# Replacements in a minibinder against the toxin RelE

The target was the addiction module toxin RelE from the Microgenomates group.

Target sequence: MYKIVYYENDHGDVPVSDFLDKQNSKVQTKIIKHVSLLAKEGRNLRRPYADYLRDGMYELRVKFSPNEYRMLYFFFQRTDIVITHGFVKKTDQVPESEVLKALKYKLDYERRNKNEQRLLQK

Starting design, a 94-residue minibinder: DKVEELKKKLKEFFKFDDDNDNFSEEELLMGKLYRLIISSSKDLEKRVKKIVEEFKDISKETIMAIFAFLSEQFSGKNEKKVKEILELILKLRQ

Predicted starting complex, target first:
């Protein structure tokens, strides 16, 4: 089972939290059920619940009528799934802007955390 | 027995049924607590008070089962926050 980490920038902002604050409690609960499934299944989670995008980024798919929601995530080390942010999907494909946002967060997270992890391994 | 039945219901949470958009009061509480864990700590005690009042009929045993489940989901800073929120709830419920 993987541990879930929510990306946090260097100012303490948590994009997943900001996104969830805009949703009602049923949507929040539905998303959390999908995140729990992801934590359990990890790399084994496949369509229709998850898919690979590019550059190490994945999408978690959540339906709650009439909307479709996405949470973008990546794997970090052997233990963690880092969720970068969420959004309501309004088009057939995940918008390039959302993928680029997730990649920016991933690079920031990896930069701030990889050096610490390498030092602890020594 | 009611605690054991609840633990089974919470374990069924991992038996995924994407067609079910109706959630129990316990699942809604879990969702609200999850949101608190990942959000800023601004006004944390005030926000916990609102949750305690909204879910005042949920038993202590049920709350402990939910937090056992939630504590498995997090690492790092959020793991500490799970404990902080539980302590606040227990304090506020007397």
């Amino acid at each position: 089972m993987y541990k879930i980490v929510y990306y946090e920038n260097d100012h303490g902002d948590v994009p997943v939290s900001d996104f969830l604050d805009k949703q009602n409690s049923k949507v929040q609960t539905k998303i959390i059920k999908h995140v729990s499934l992801l934590a359990k299944e990890g790399r084994n989670l496949r369509r229709p619940y998850a898919d690979y995008l590019r550059d190490g980024m994945y999408e978690l798919r959540v339906k709650f009528s009439p909307n479709e929601y996405r949470m973008l995530y990546f794997f970090f080390q052997r233990t963690d799934i880092v969720i970068t942010h969420g959004f309501v999907k309004k088009t057939d494909q995940v918008p390039e802007s959302e993928v680029l946002k997730a990649l920016k967060y991933k690079l920031d997270y990896e930069r701030r955390n990889k050096n610490e992890q390498r030092l602890l391994q020594k | 027995d009611k605690v054991e039945e609840l633990k089974k219901k919470l374990k069924e949470f991992f038996k995924f049924d994407d067609d079910n958009d109706n959630f129990s009061e316990e699942e809604l509480l879990m969702g609200k607590l999850y949101r608190l864990i990942i959000s800023s700590s601004k006004d944390l005690e005030k926000r916990v008070k609102k949750i305690v009042e909204e879910f005042k009929d949920i038993s202590k045993e049920t709350i402990m089962a939910i937090f056992a489940f939630l504590s498995e989901q997090f690492s790092g800073k959020n793991e500490k926050k799970v404990k902080e929120i539980l302590e606040l709830i227990l304090k506020l419920r007397q």

All structures and binding outcomes below are predictions from modeled interfaces, not measurements.

## 1. Mutant S40Q

In this binder, S40Q boosted predicted binding. Ser40, in a binder loop, had no stable contact, whereas the longer glutamine grazed target Val5, Tyr6 and Glu8. The pose also shifted: binder Tyr34 reached target Ser36 and binder Arg35 hydrogen-bonded to the target Ser17 backbone, while binder Asp18 lost its salt bridge to target Lys30. The gain may reflect this repositioning as much as the glutamine's reach. S40Q was carried forward.

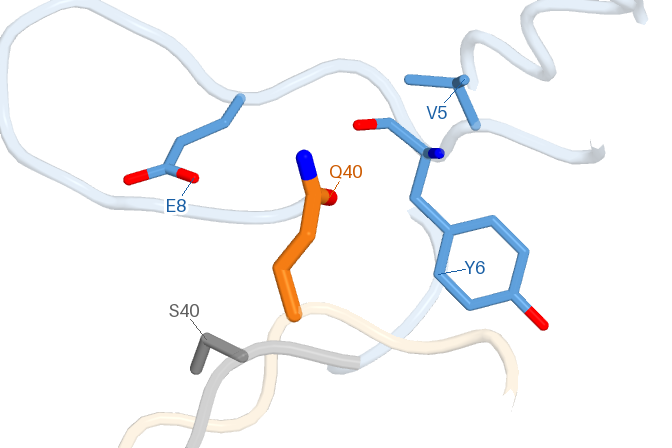
S40Q near target Val5, Tyr6 and Glu8, with the old binder laid onto the new pose (old side chain gray, new orange, target residues blue). Each close-up shows one of several predicted models, with close polar atoms joined by dashes; the discussion ignores those that don't recur across predictions.

## 2. Mutant R35Y

With R35Y, the binder was predicted to bind less tightly than the best design so far. Arg35, in helix 2, had formed a salt bridge with target Asp21 and a hydrogen bond with Gln28. Tyrosine still lay against target Leu20 and Ile32, added Tyr6 and hydrogen-bonded to Ser17, but the extra packing apparently could not make up for the lost charge pairing. Arginine was kept.

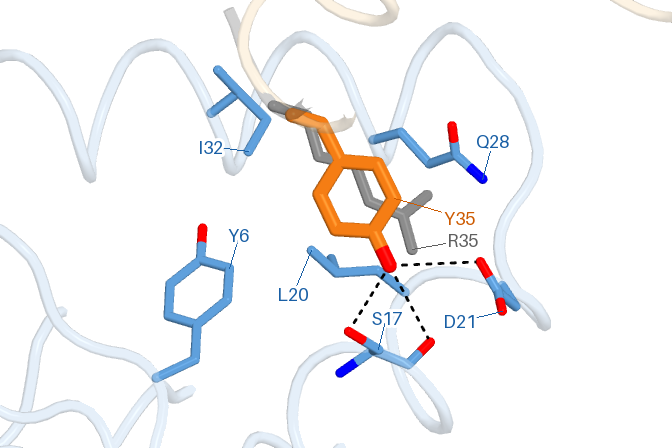
R35Y with target Tyr6, Ser17, Leu20, Asp21, Gln28 and Ile32.

## 3. Mutant K15Y

When K15Y was introduced, computed affinity rose. Both side chains at this helix 1 position only brushed target Lys33, but the pose moved. Binder Asp18 regained its salt bridge to target Lys30, and binder Glu27 formed one with Lys33. Removing a positive charge near these target lysines may have helped. This mutant became the best design so far.

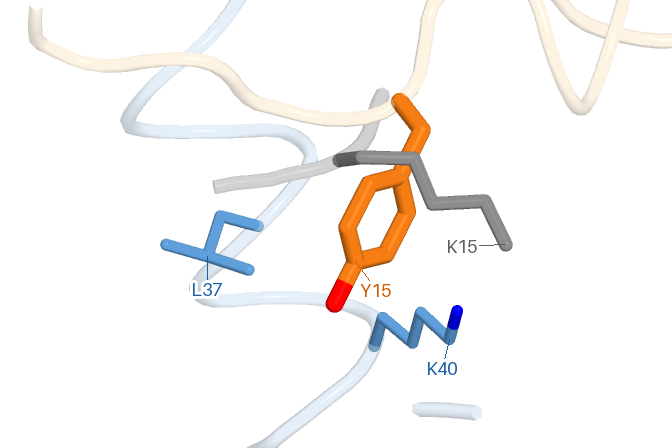
K15Y with target Leu37 and Lys40.

## 4. Mutant E27Q

The E27Q replacement was predicted to be strongly affinity-reducing. Glu27, in helix 2, had paired with target Lys33, whereas glutamine only skimmed target Thr29. Binder Phe16 also left target His34, Leu37 and Tyr49. Because glutamine is similar in size but neutral, the lost charge was the likely cause. Glutamate was retained.

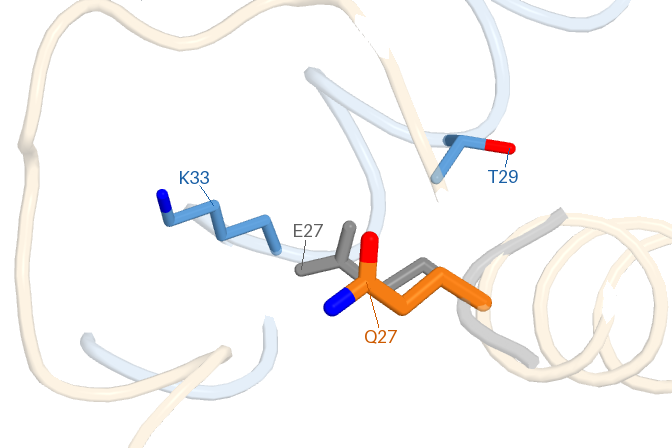
E27Q with target Thr29 and Lys33.

## 5. Mutant L28A

L28A sharply reduced modeled binding and was discarded. Leu28, in helix 2, had only light contact with target Ser25 and Thr29, and alanine had no lasting contact. Binder Phe16 again left its target patch, while binder Phe14 and Tyr15 settled against target Ser36. The leucine may have helped position the binder, since its own contacts seemed too slight to explain the drop.

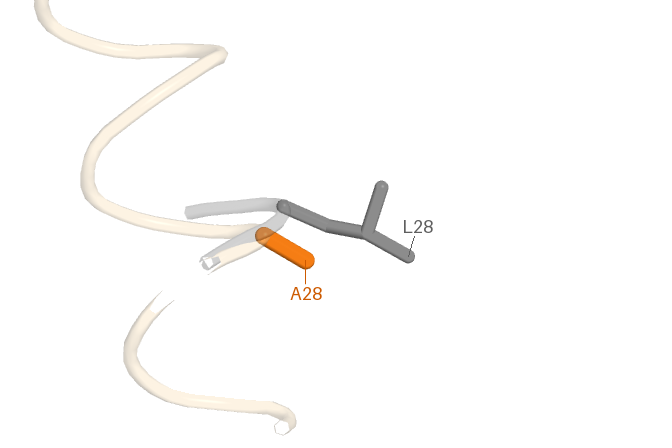
L28A, with the old binder laid onto the new pose and no target residue close enough to draw.

## 6. Mutant E72N

With E72N, the binder appeared in the model to bind about as tightly as before. Glu72, in helix 4, had made a backbone hydrogen bond with target Lys3, while asparagine sat loosely near target Met1, Tyr2 and Lys3. A new backbone hydrogen bond between binder Phe13 and target Lys33 may have offset the loss. The replacement was not kept.

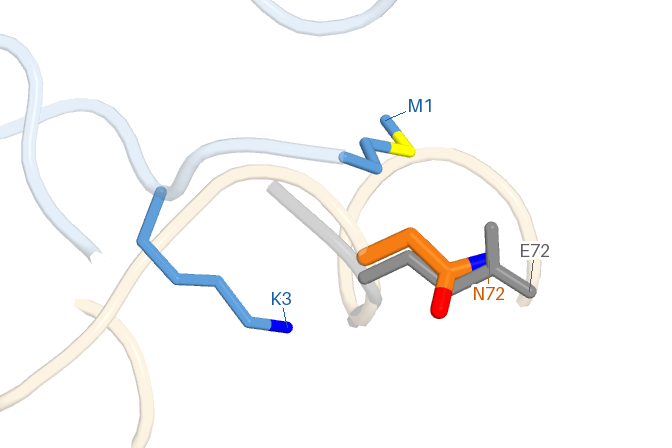
E72N with target Met1 and Lys3.

## 7. Mutant D18W

When D18W was put into the binder, predicted affinity fell steeply. Tryptophan at this loop position preserved the backbone hydrogen bond to target Lys30 but gave up the aspartate's salt bridge. Its ring lay against target His34, Leu37 and Tyr49, the surface that binder Phe16 now vacated. It thus appeared to sacrifice a charge pair merely to swap one aromatic group for another. Aspartate stayed.

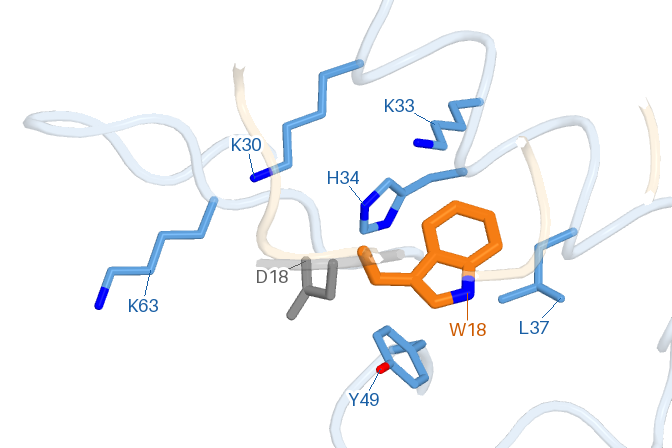
D18W with target Lys30, Lys33, His34, Leu37, Tyr49 and Lys63.

## 8. Mutant F13K

The F13K replacement was affinity-enhancing in the model and was carried forward. Neither residue at this helix 1 position did more than graze target Lys33. Neighboring binder Phe14, however, came to rest on target Ile32, Lys33 and Ser36, which may explain the gain. Binder Phe16 left target His34, Leu37 and Tyr49 here too, so its departure alone probably did not account for the earlier losses.

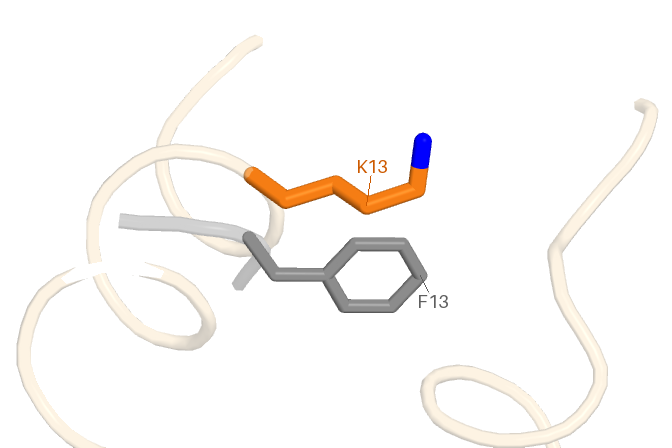
F13K, with no target residue close enough to draw.

## 9. Mutant Q94N

Q94N did not appreciably alter predicted binding. Neither amide at the binder's C-terminus made a stable target contact, so shortening the side chain had little to affect. The best design so far was unchanged.

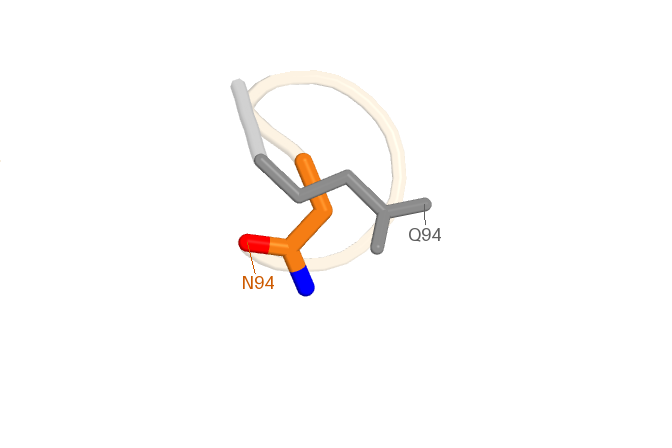
Q94N, with no target residue close enough to draw.

## 10. Mutant Q73V

With Q73V, the binder was predicted to bind far less tightly. Gln73, in helix 4, had formed a backbone-to-backbone hydrogen bond with target Ile4, while its side chain hydrogen-bonded to target Ser36 and lay against Ala39. Valine lost all of these and only brushed target Met1. A short, branched, nonpolar side chain apparently could not bridge the target's strand and helix. Glutamine was retained.

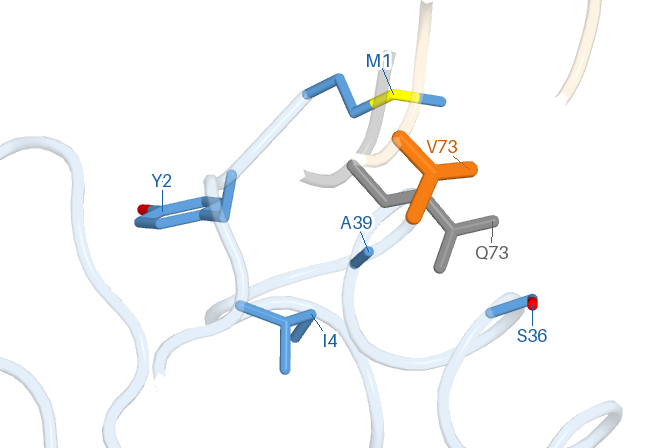
Q73V with target Met1, Tyr2, Ile4, Ser36 and Ala39.

## 11. Mutant S39H

When S39H was introduced, computed affinity held roughly steady. Ser39, in the loop after helix 2, had grazed target Ser17. Histidine also reached target Asp21, but both contacts were faint, suggesting that this position had room for a ring yet gained little from it. The mutant was set aside.

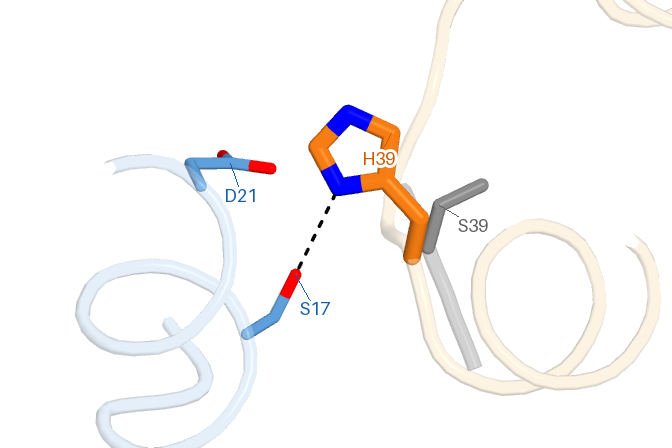
S39H with target Ser17 and Asp21.

## 12. Mutant Y34S

The Y34S replacement was predicted to be roughly affinity-neutral. Tyr34, in helix 2, had hydrogen-bonded to target Tyr6 and rested on Tyr6 and Ile32. Serine kept only the Ile32 contact, while binder Ile38 gained one with target Ser17. The contacts did not clearly explain why losing the ring cost so little. Tyrosine remained.

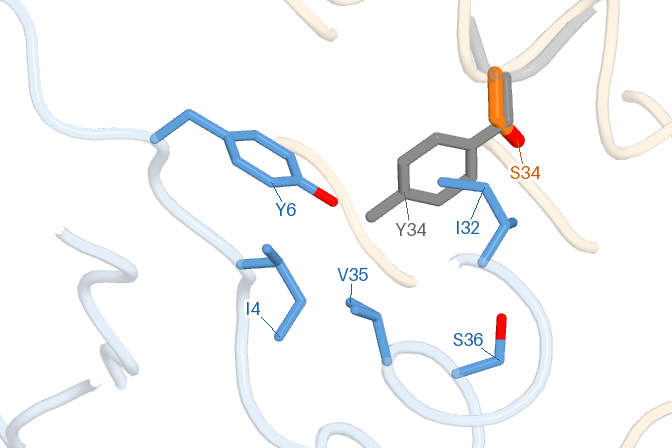
Y34S with target Ile4, Tyr6, Ile32, Val35 and Ser36.

## 13. Mutant S39A

In this binder, S39A left modeled binding essentially unaltered and was not adopted. Alanine, like serine, only skimmed target Ser17. Together with the histidine mutant, this suggested that neither the hydroxyl nor side-chain size mattered much at this loop position.

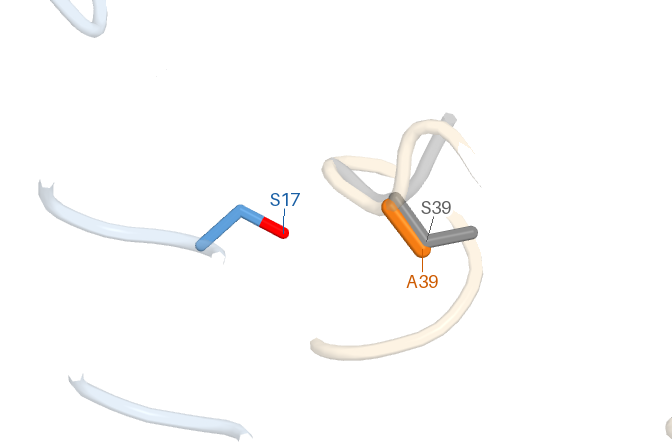
S39A with target Ser17.

## 14. Mutant F14Y

With F14Y, the binder was expected to bind less tightly. Phe14, in helix 1, had covered target Ile32, Lys33 and Ser36, but tyrosine retained only Lys33. The added hydroxyl may have been too bulky or too polar to sit beside Ile32. Phenylalanine was kept.

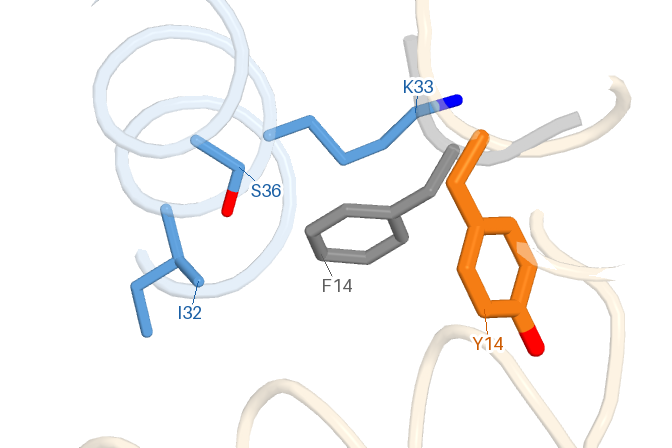
F14Y with target Ile32, Lys33 and Ser36.

## 15. Mutant K32E

When K32E was put into the binder, predicted affinity fell. Lys32, in helix 2, had lightly touched target Ser25, and glutamate brushed both Ser25 and Gln28. Nearby binder Arg35 lost its packing and backbone hydrogen bond with target Ser17, so the charge reversal may have acted by disturbing that arginine. Lysine stayed.

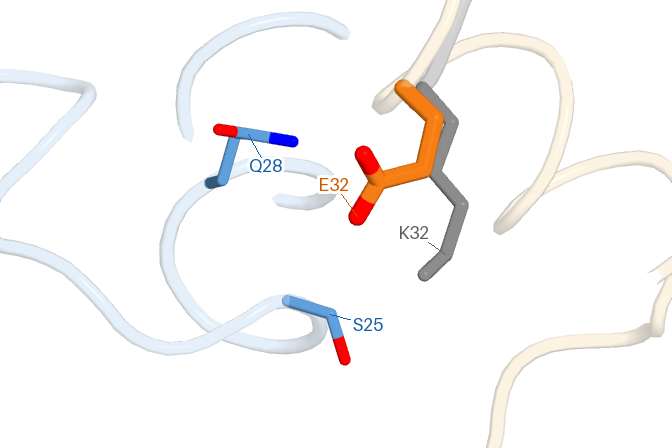
K32E with target Ser25 and Gln28.

## 16. Mutant E72D

The E72D replacement was predicted to be affinity-enhancing. Aspartate in helix 4 kept the negative charge and the backbone hydrogen bond with target Lys3, both of which asparagine had lacked. Binder Met30 and Phe69 now met target Ile32 and Ser36, respectively, as binder Phe14 withdrew from that surface. The shorter acid may have allowed this repacking. The mutant became the best design so far.

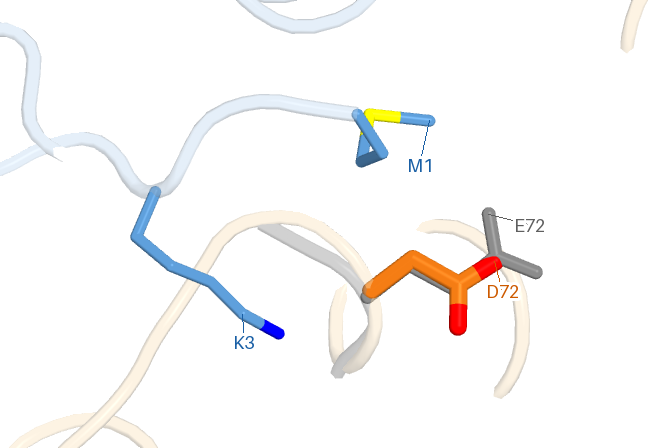
E72D with target Met1 and Lys3.

## 17. Mutant S75G

S75G reduced computed binding and was discarded. Ser75, in the loop after helix 4, had rested against target Lys3, whereas glycine only grazed Lys3 and Ile4. Binder Gln40 also lost contact with target Val14. Removing the side chain probably thinned the packing and may have made the loop more flexible.

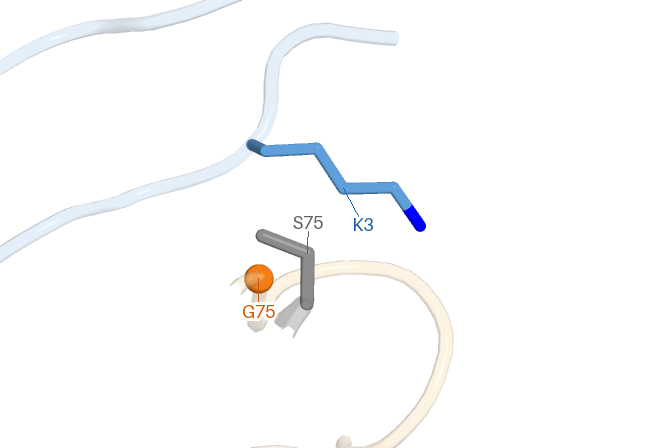
S75G with target Lys3.

## 18. Mutant I38M

With I38M, the binder was predicted to bind much less tightly. Both residues at this helix 2 position lay against target Tyr6. However, binder Met30 left target Ile32 and binder Gln40 lost its hold on target Gly12 and Val14, even as binder Phe14 returned to the interface. The stiffer, branched isoleucine may have seated the helix better than flexible methionine, and it was retained.

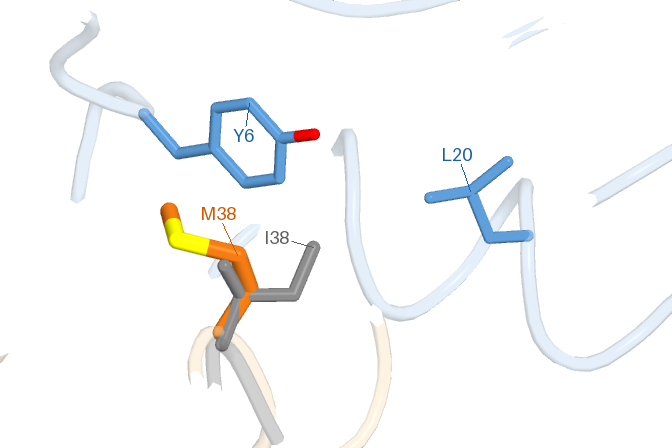
I38M with target Tyr6 and Leu20.

## 19. Mutant Q73L

When Q73L was introduced, modeled affinity fell, and the mutant was not kept. Unlike valine, leucine at this helix 4 position preserved the backbone hydrogen bond with target Ile4 and packed against Met1, which may explain its smaller penalty. It still lost the glutamine's contacts with target Ser36 and Ala39, supporting a role for the polar amide.

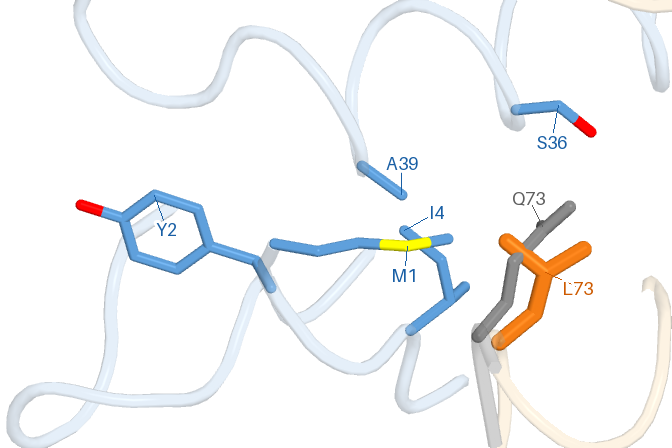
Q73L with target Met1, Tyr2, Ile4, Ser36 and Ala39.

## Final design

The best design overall came from mutant 16 and combined S40Q, K15Y, F13K and E72D. It was predicted to bind far better than the starting design, with a confidently modeled interface.

Final sequence: DKVEELKKKLKEKFYFDDDNDNFSEEELLMGKLYRLIISQSKDLEKRVKKIVEEFKDISKETIMAIFAFLSDQFSGKNEKKVKEILELILKLRQ

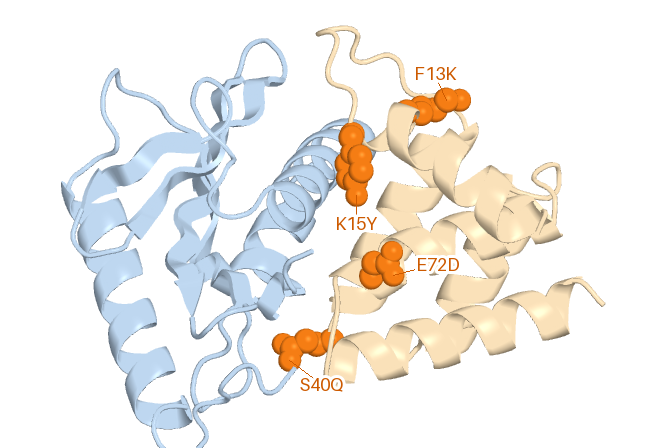
The final complex, with the target pale blue, the binder pale orange and side chains that differ from the start as orange spheres.

## What the predictions favor for this target

The predictions favored acidic residues facing the lysines of the target's helix. In the final model, binder Glu27 paired with target Lys33, and binder Asp17 and Asp21 with target Lys30. Neutralizing binder Glu27 or replacing Asp18 with tryptophan was very costly. On the same helix, binder Tyr15 covered target Ser36, Leu37 and Lys40, and binder Phe23 lay across target Lys26, Thr29, Lys30 and Lys33.

Along the target's N-terminal strand, the models preferred glutamine at binder position 73, hydrogen-bonded to both the target Ile4 backbone and Ser36. They also favored aspartate at 72 and serine at 75 beside target Lys3, isoleucine at 38 on target Tyr6, and glutamine at 40 reaching target Gly12 and Val14.

Replacements to avoid included valine or leucine at binder position 73, methionine at 38, alanine at 28, glycine at 75, glutamate at 32, and tyrosine in place of Phe14 or Arg35. Lysine was preferred to phenylalanine at 13, while positions 34, 39 and 94 tolerated the replacements tried. Several of the predicted gains and losses accompanied rearranged contacts elsewhere, so each replacement is best judged across the whole interface.